User: The target is the bacillithiol system redox-active protein YtxJ from an Acidobacteriota bacterium: MTTYQEIESKTKLEELIRSTREHPLLIFKHSNSCGISNRAFDEFQKYLDTPESASVGNYVIVVQNSREASDELERLTGIRHESPQAILVNKGKAIWSDSHMALKKGLLLDALKNLSL

The starting nanobody is: EVQLVESGGGLVQPGGSLRLSCAASDYTSSKYSFGWYRQAPGKGREFVAAINPFGQTFYADSVKGRFTISRDNSKNTVYLQMNSLRAEDTAVYYCAAVSLDLPFKTYWGQGTQVTVSS

Folding the sequences together gives this model.
């Protein structure tokens, strides 16, 4: 039911950001030692159970597993790092982001409305 | 609003193949993500495969390498090619369409039964 991939390296992140020239991505930054982030991650998994979530590629950075990927996402998008945080990227640019306790299933679904078709 | 009609289900032996079709009545394929879901008796509905408006495809781990989703815009039809079928693939298969325009809404077909039994 969950269809996400973890981004564990700076190189993989750079590759994925370049691929947004062709298709959008949703990237979730997760801190696995933080209670607020764990709750937001549960909401992200509920989002992944929806048909709507299959409209984009879904990815996770676990900050403890790759600080380099987290730092590179901040550098490439210009969006200050937060944890938890979700960023929708299209054509190399962040077109939506949000963080902390607001990250619920409904907000993640609403973010997809920023996709211009 | 879109209406979806699935076809191509049936009884097949393990290791066999089926192709499911999902015909969409109000088709502007550039605006919809399409997906296949399945529900076995006594279980919740589970994701199988999807194809988005950008041409990306996504698969549940349980079907990767065996199932292929595709679409034919000239026929307003989404396909699920199911190969190497197993008993655990037995389910009602549903087509879904997600509008990424207003209204942001999911539409479901009526389902088609797939039974994998020797």
């Amino acid at each position: 039911m969950t269809t996400y991939q973890e981004i564990e390296s700076k190189t993989k992140l750079e590759e994925l950001i370049r691929s947004t020239r062709e298709h959008p991505l949703l990237i979730f930054k997760h801190s696995n030692s933080c209670g607020i982030s764990n709750r937001a991650f549960d909401e992200f998994q509920k989002y992944l159970d929806t048909p709507e979530s299959a409209s984009v590629g879904n990815y996770v950075i676990v900050v403890q597993n790759s600080r380099e990927a987290s730092d590179e996402l901040e550098r490439l998008t210009g969006i200050r790092h937060e944890s938890p945080q979700a960023i929708l990227v299209n054509k190399g640019k962040a077109i939506w982001s949000d963080s902390h306790m607001a990250l619920k299933k409904g907000l993640l679904l609403d973010a997809l409305k920023n996709l211009s078709l | 609003e879109v209406q979806l009609v699935e076809s191509g289900g049936g009884l097949v032996q393990p290791g066999g193949s089926l192709r499911l079709s999902c015909a969409a009545s109000d088709y502007t394929s550039s605006k919809y993500s399409f997906g296949w879901y399945r529900q076995a008796p006594g279980k919740g509905r589970e994701f199988v495969a999807a194809i988005n408006p950008f041409g990306q495809t996504f698969y549940a781990d349980s079907v990767k390498g065996r199932f292929t989703i595709s679409r034919d815009n000239s026929k307003n039809t989404v396909y699920l090619q199911m190969n190497s079928l197993r008993a655990e693939d037995t389910a009602v298969y549903y087509c879904a369409a997600v509008s990424l325009d207003l209204p942001f809404k999911t539409y479901w077909g009526q389902g088609t039964q797939v039974t994998v039994s020797s």

How does it sit?

Reply: All structures and outcomes here are computed, not measured. Numbering runs sequentially along each chain.

In the binder's CDR2, F54 lies against target H23, P24 and L117, while Q56 hydrogen-bonds to H23 and N52 to the S55 backbone. Framework Y37 and W108 join CDR3's V98 and T106 around target P51. Binder L100 and F104 reach the target's C-terminal stretch.

User: Suppose V98->L/T106->L is introduced. What happens to binding?

Reply: It probably weakens greatly. Binder V98 and T106 both touch target P51 and E52, with T106 hydrogen-bonding to the glutamate. The mutant cannot be placed reliably. Leucine cannot make that bond, and two larger side chains may crowd the proline.

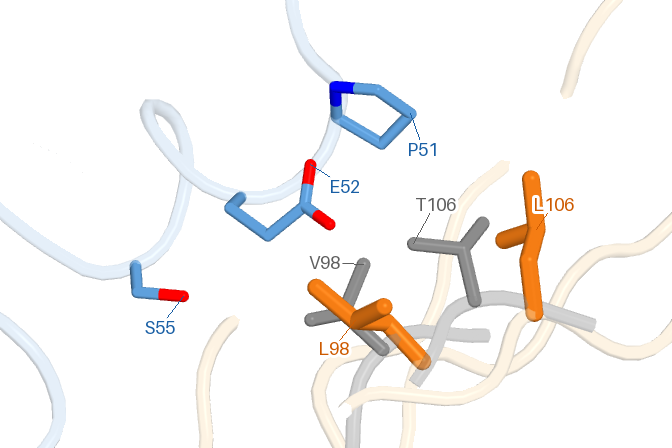
V98->L/T106->L near target P51, E52 and S55, with old side chains gray, new ones orange and target residues blue. Only one of the repeated predictions is pictured each time, with dashes for its possible hydrogen bonds; some don't hold up in repeat predictions, and the text doesn't count them.

User: Does F54->W/F104->Y enhance binding?

Reply: Yes, predicted binding improves greatly, making this the running best. Binder W54 keeps the phenylalanine's contacts and adds target L115, plausibly because its larger ring covers more nonpolar surface. Y104 gives up target L112 but hydrogen-bonds to the K113 backbone, and binder K31 reaches L117. Neither mutation can take sole credit.

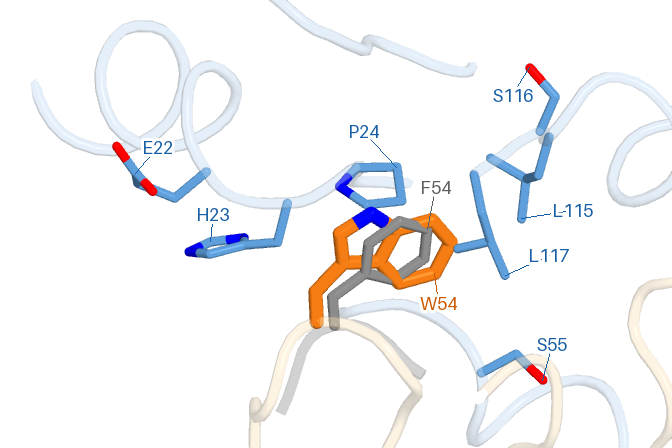
F54->W beside target H23, P24, L115 and L117.

User: Rate S33->T/T106->V: helps, hurts, or neutral?

Reply: It helps in the prediction, and both mutations carry forward. Where binder S33 only touches target S55, T33 hydrogen-bonds to it and also meets A54. V106 loses the bond to target E52 but stays against P51, a reasonable partner for a nonpolar side chain. Binder Y104 loses its backbone bond to K113.

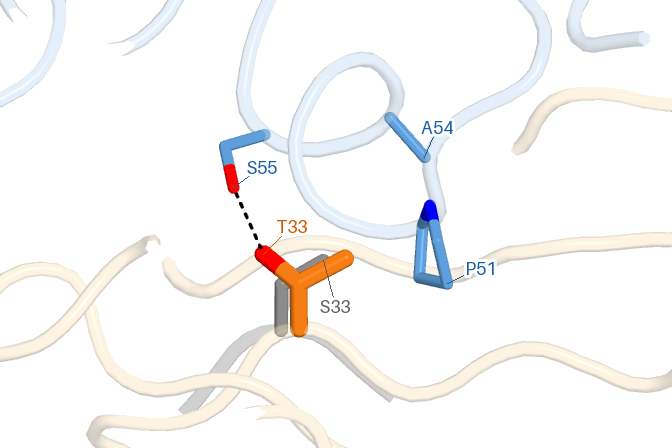
S33->T beside target P51, A54 and S55.

User: Hypothetically, would Q56->H/L100->A make binding worse or better?

Reply: Much worse, as modelled. Binder Q56 hydrogen-bonds to target H23, and L100 rests against L115 and L117. No dependable arrangement emerges for the mutant. Alanine may forfeit the contact between leucines, or histidine may fit poorly.

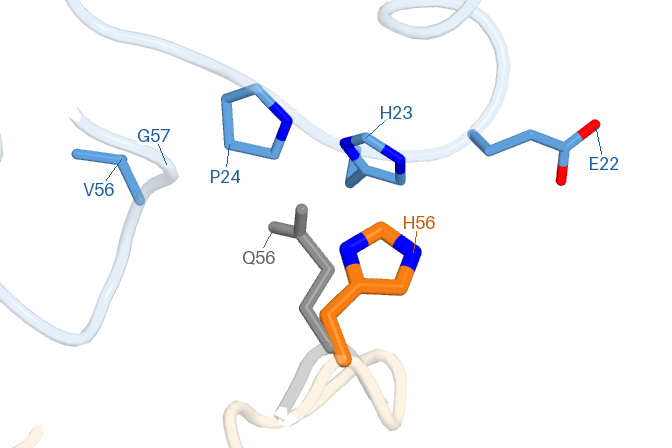
Q56->H near target H23 and P24, overlaid on the earlier pose.

User: What happens with W54->Y/Q56->L?

Reply: Binding likely goes down. Binder Y54 retains target H23 and P24 but misses L115 and L117, which tryptophan reaches. L56 still touches H23 but lacks glutamine's hydrogen bond. Either loss could contribute.

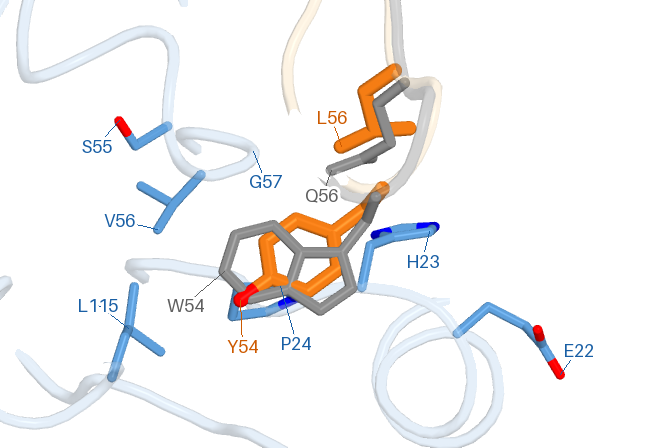
W54->Y/Q56->L beside target H23, P24 and L115.

User: Suppose the binder carries T33->I/Y104->S. What follows?

Reply: Binding probably weakens sharply, and the mutant's placement is uncertain. Isoleucine lacks the hydroxyl that binder T33 offers target S55, while serine removes the ring lying against target K113. Both are plausible costs.

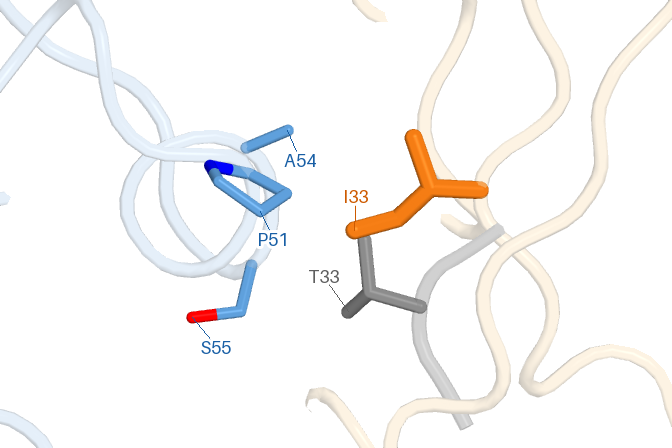
T33->I beside target P51, A54 and S55.

User: Does Q56->E/L102->K enhance binding?

Reply: Yes, it is predicted to, and it becomes the running best. Binder E56 hydrogen-bonds to target H23 as glutamine does, and neither residue at binder position 102 touches the target consistently. Elsewhere, binder V98, L100 and V106 gain contact with P51, S55 and E52, respectively. Contacts at the mutated positions do not explain the improvement.

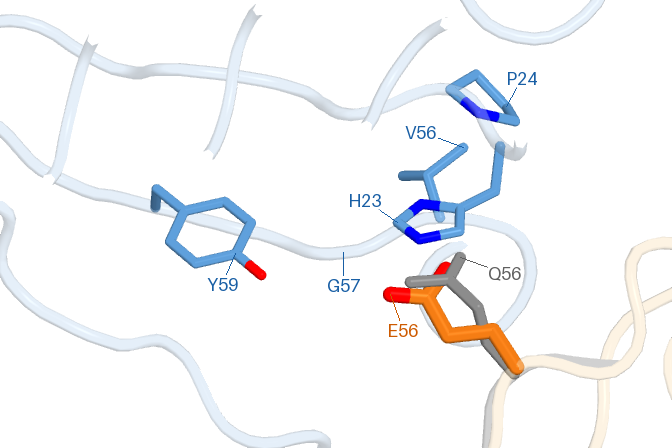
Q56->E beside target H23, G57 and Y59.

User: Does N52->Q/E56->D help, hurt, or do neither?

Reply: It is expected to hurt badly. The binder shifts, and its longer Q52 bonds to the backbone of target A54 and V56 instead of S55. The shorter D56 loses target H23, and binder T33 lets go of S55. Side-chain length seems to matter even when the chemistry is conserved.

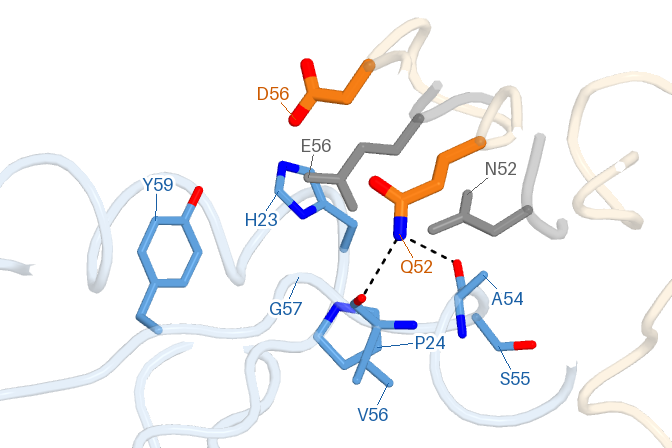
N52->Q/E56->D beside target H23, A54, S55 and V56.

User: Would T33->R/P53->L make binding worse or better?

Reply: Far worse, by prediction. Binder T33 sits against target A54 and S55, and P53 against L117. The mutant has no trustworthy placement. Arginine may be too bulky, and replacing proline may loosen CDR2.

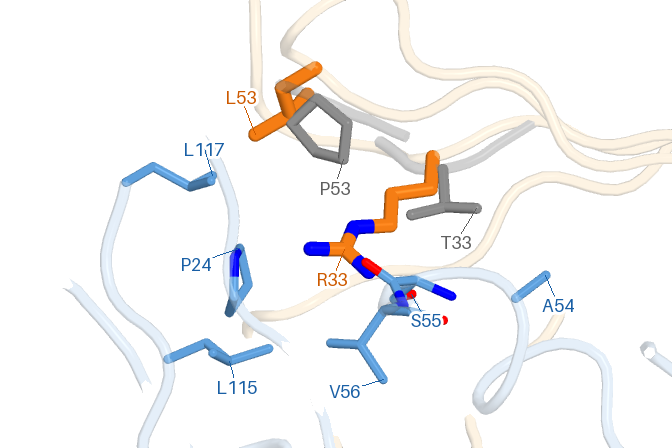
T33->R/P53->L near target A54, S55 and L117, overlaid on the earlier pose.

User: What happens to binding with Y104->D/V106->T?

Reply: It likely drops. Binder D104 loses tyrosine's contact with target K113 and only grazes E52, whose like charge may repel it. T106 keeps target P51 but not valine's contact with E52.

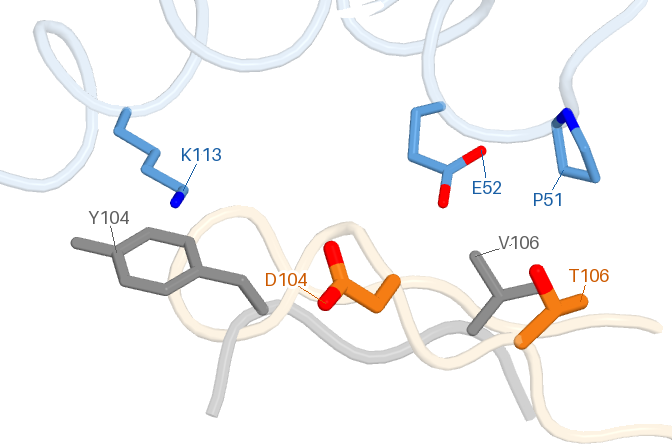
Y104->D/V106->T beside target P51, E52 and K113.

User: Suppose W54->F/V98->N is introduced. How does binding respond?

Reply: It probably falls steeply, with no convincing bound arrangement. Binder W54 spans target H23, P24, L115 and L117, and V98 meets P51 and E52. A smaller ring and a polar amide could each sacrifice nonpolar contact.

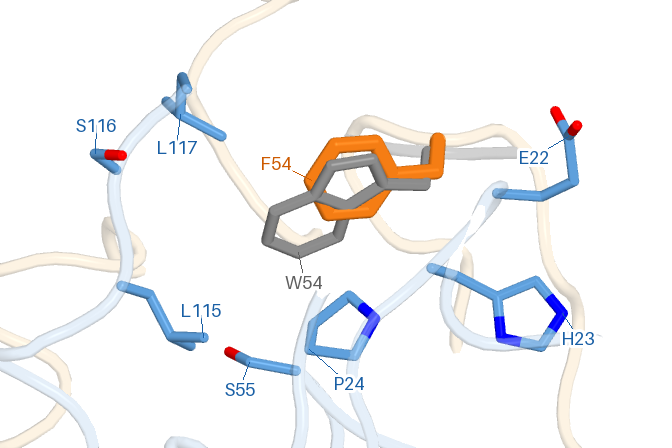
W54->F near target H23, P24, L115 and L117, overlaid on the earlier pose.

User: Does E56->Q/V106->T enhance binding?

Reply: No, predicted binding is about the same, so the running best stands. Binder Q56 preserves glutamate's hydrogen bond to target H23, suggesting that the charge is dispensable. T106 stays against target P51, like valine, and hydrogen-bonds to E52.

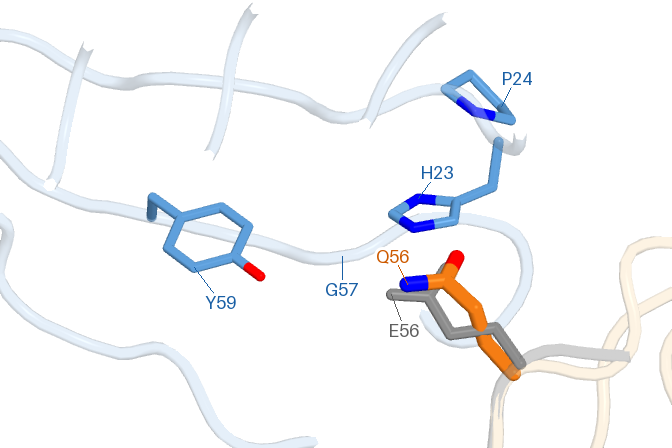
E56->Q beside target H23, G57 and Y59.

User: Rate T33->S/W54->Y: helpful, harmful, or neutral?

Reply: Very harmful, as computed. Binder S33 touches target S55 but loses threonine's hydrogen bond and its contact with A54. Threonine's methyl may help orient the hydroxyl. Y54 again misses target L115 and L117.

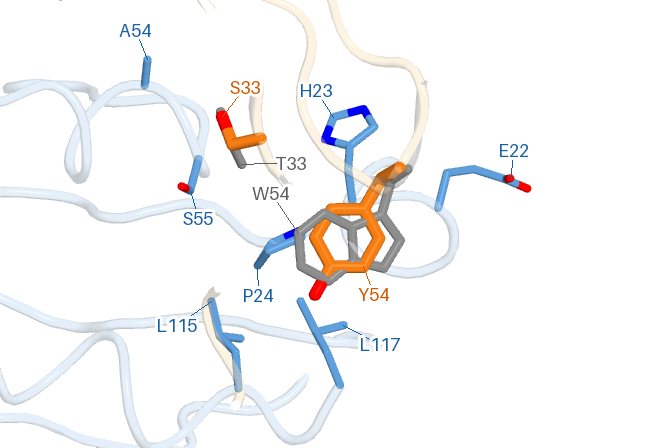
T33->S/W54->Y beside target H23, A54, S55, L115 and L117.

User: Hypothetically, is V98->S/Y104->V worse or better?

Reply: Much worse, in the prediction. Binder S98 keeps target E52 but loses P51. V104 still touches target K113 and adds E52, yet may cover less of the lysine's long side chain than a ring does. New contacts elsewhere, including binder L100 with L115, apparently do not compensate.

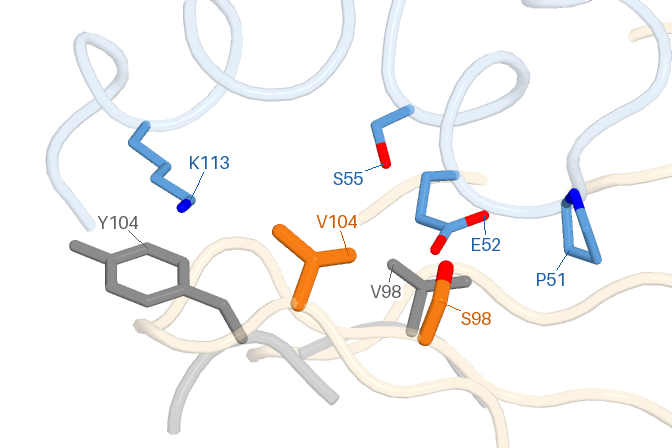
V98->S/Y104->V beside target P51, E52 and K113.

User: What happens in the W54->F/L100->N mutant?

Reply: Binding likely goes far down. Binder W54 and L100 both lean on target L117, so shrinking one and making the other polar may undermine a shared hydrophobic patch. The mutant's own contacts are too uncertain to read.

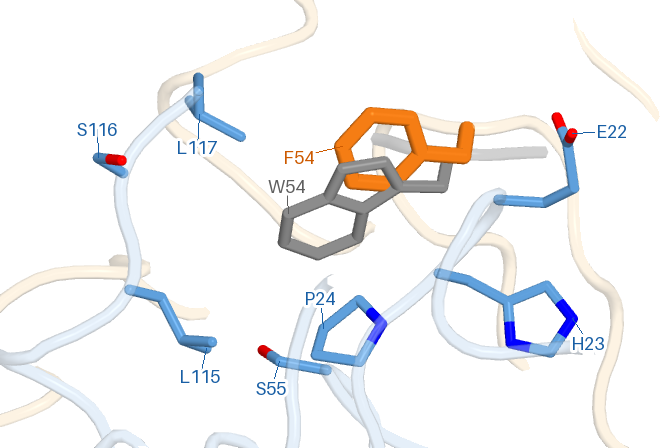
W54->F near target P24, L115 and L117, overlaid on the earlier pose.

User: Suppose the mutations are W54->Y/V106->A. What then?

Reply: Binding probably weakens greatly. The binder moves, and Y54 merely brushes target E22 and H23, abandoning tryptophan's leucine contacts. A106 retains target P51 and E52 and adds a backbone hydrogen bond, but binder T33 and N52 both lose their bonds to S55.

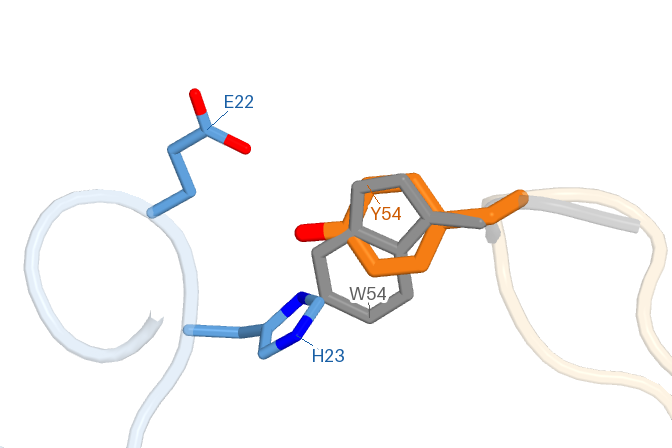
W54->Y near target E22 and H23, with the old binder overlaid on the new pose.

User: Does T33->I/A50->N enhance binding?

Reply: No, a large reduction is predicted, and no reliable pose emerges. Binder I33 cannot reproduce threonine's hydrogen bond to target S55. Binder A50 only skims target A54, but there may be little room for asparagine.

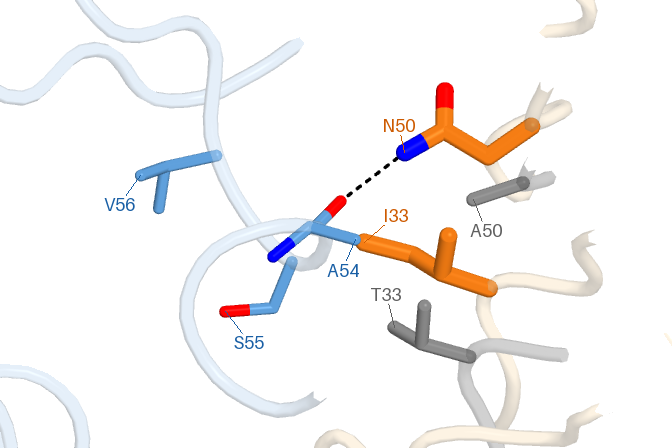
T33->I/A50->N beside target A54, S55 and V56.

User: Rate E56->I/V106->T: helps, hurts, or neutral?

Reply: It hurts predicted binding severely. Binder I56 touches target H23 without glutamate's hydrogen bond, while T106 keeps P51 and bonds to E52. The neutral E56->Q/V106->T mutant differs only at position 56, which implicates isoleucine, probably through that missing bond.

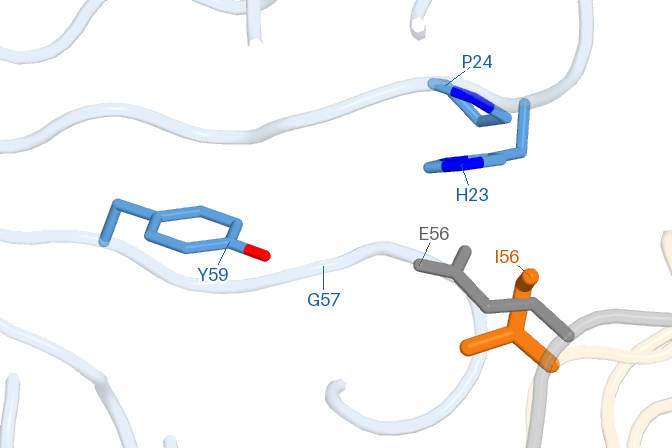
E56->I beside target H23, G57 and Y59.

User: Which design is best overall, and what does this target want?

Reply: The best carries S33->T/F54->W/Q56->E/L102->K/F104->Y/T106->V and is predicted to bind far better than the start.

Its sequence is: EVQLVESGGGLVQPGGSLRLSCAASDYTSSKYTFGWYRQAPGKGREFVAAINPWGETFYADSVKGRFTISRDNSKNTVYLQMNSLRAEDTAVYYCAAVSLDKPYKVYWGQGTQVTVSS

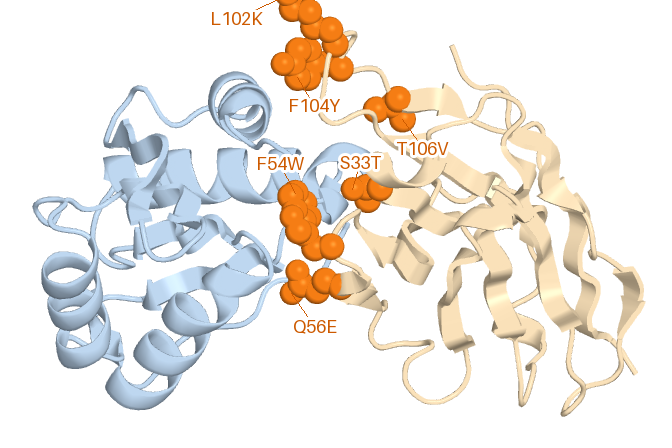
The final complex, with the target pale blue, the binder pale orange and mutated side chains as orange spheres.

The predictions favor tryptophan at binder position 54, bridging target H23, P24, L115 and L117, with P53 and L100 also meeting L117. Position 56 suits glutamate or glutamine, long enough to hydrogen-bond to target H23. Binder T33 and N52 supply hydrogen bonds at target S55.

Around target P51, the predictions favor compact side chains beside binder Y37 and W108: valine at 98 and valine or threonine at 106. An aromatic ring at 104 suits target K113.

They disfavor smaller rings at 54, nonpolar or short residues at 56, bulk at 33, and small or polar replacements at 98, 100 and 104. Because the mutations come in pairs, most of these single-position preferences remain inferences.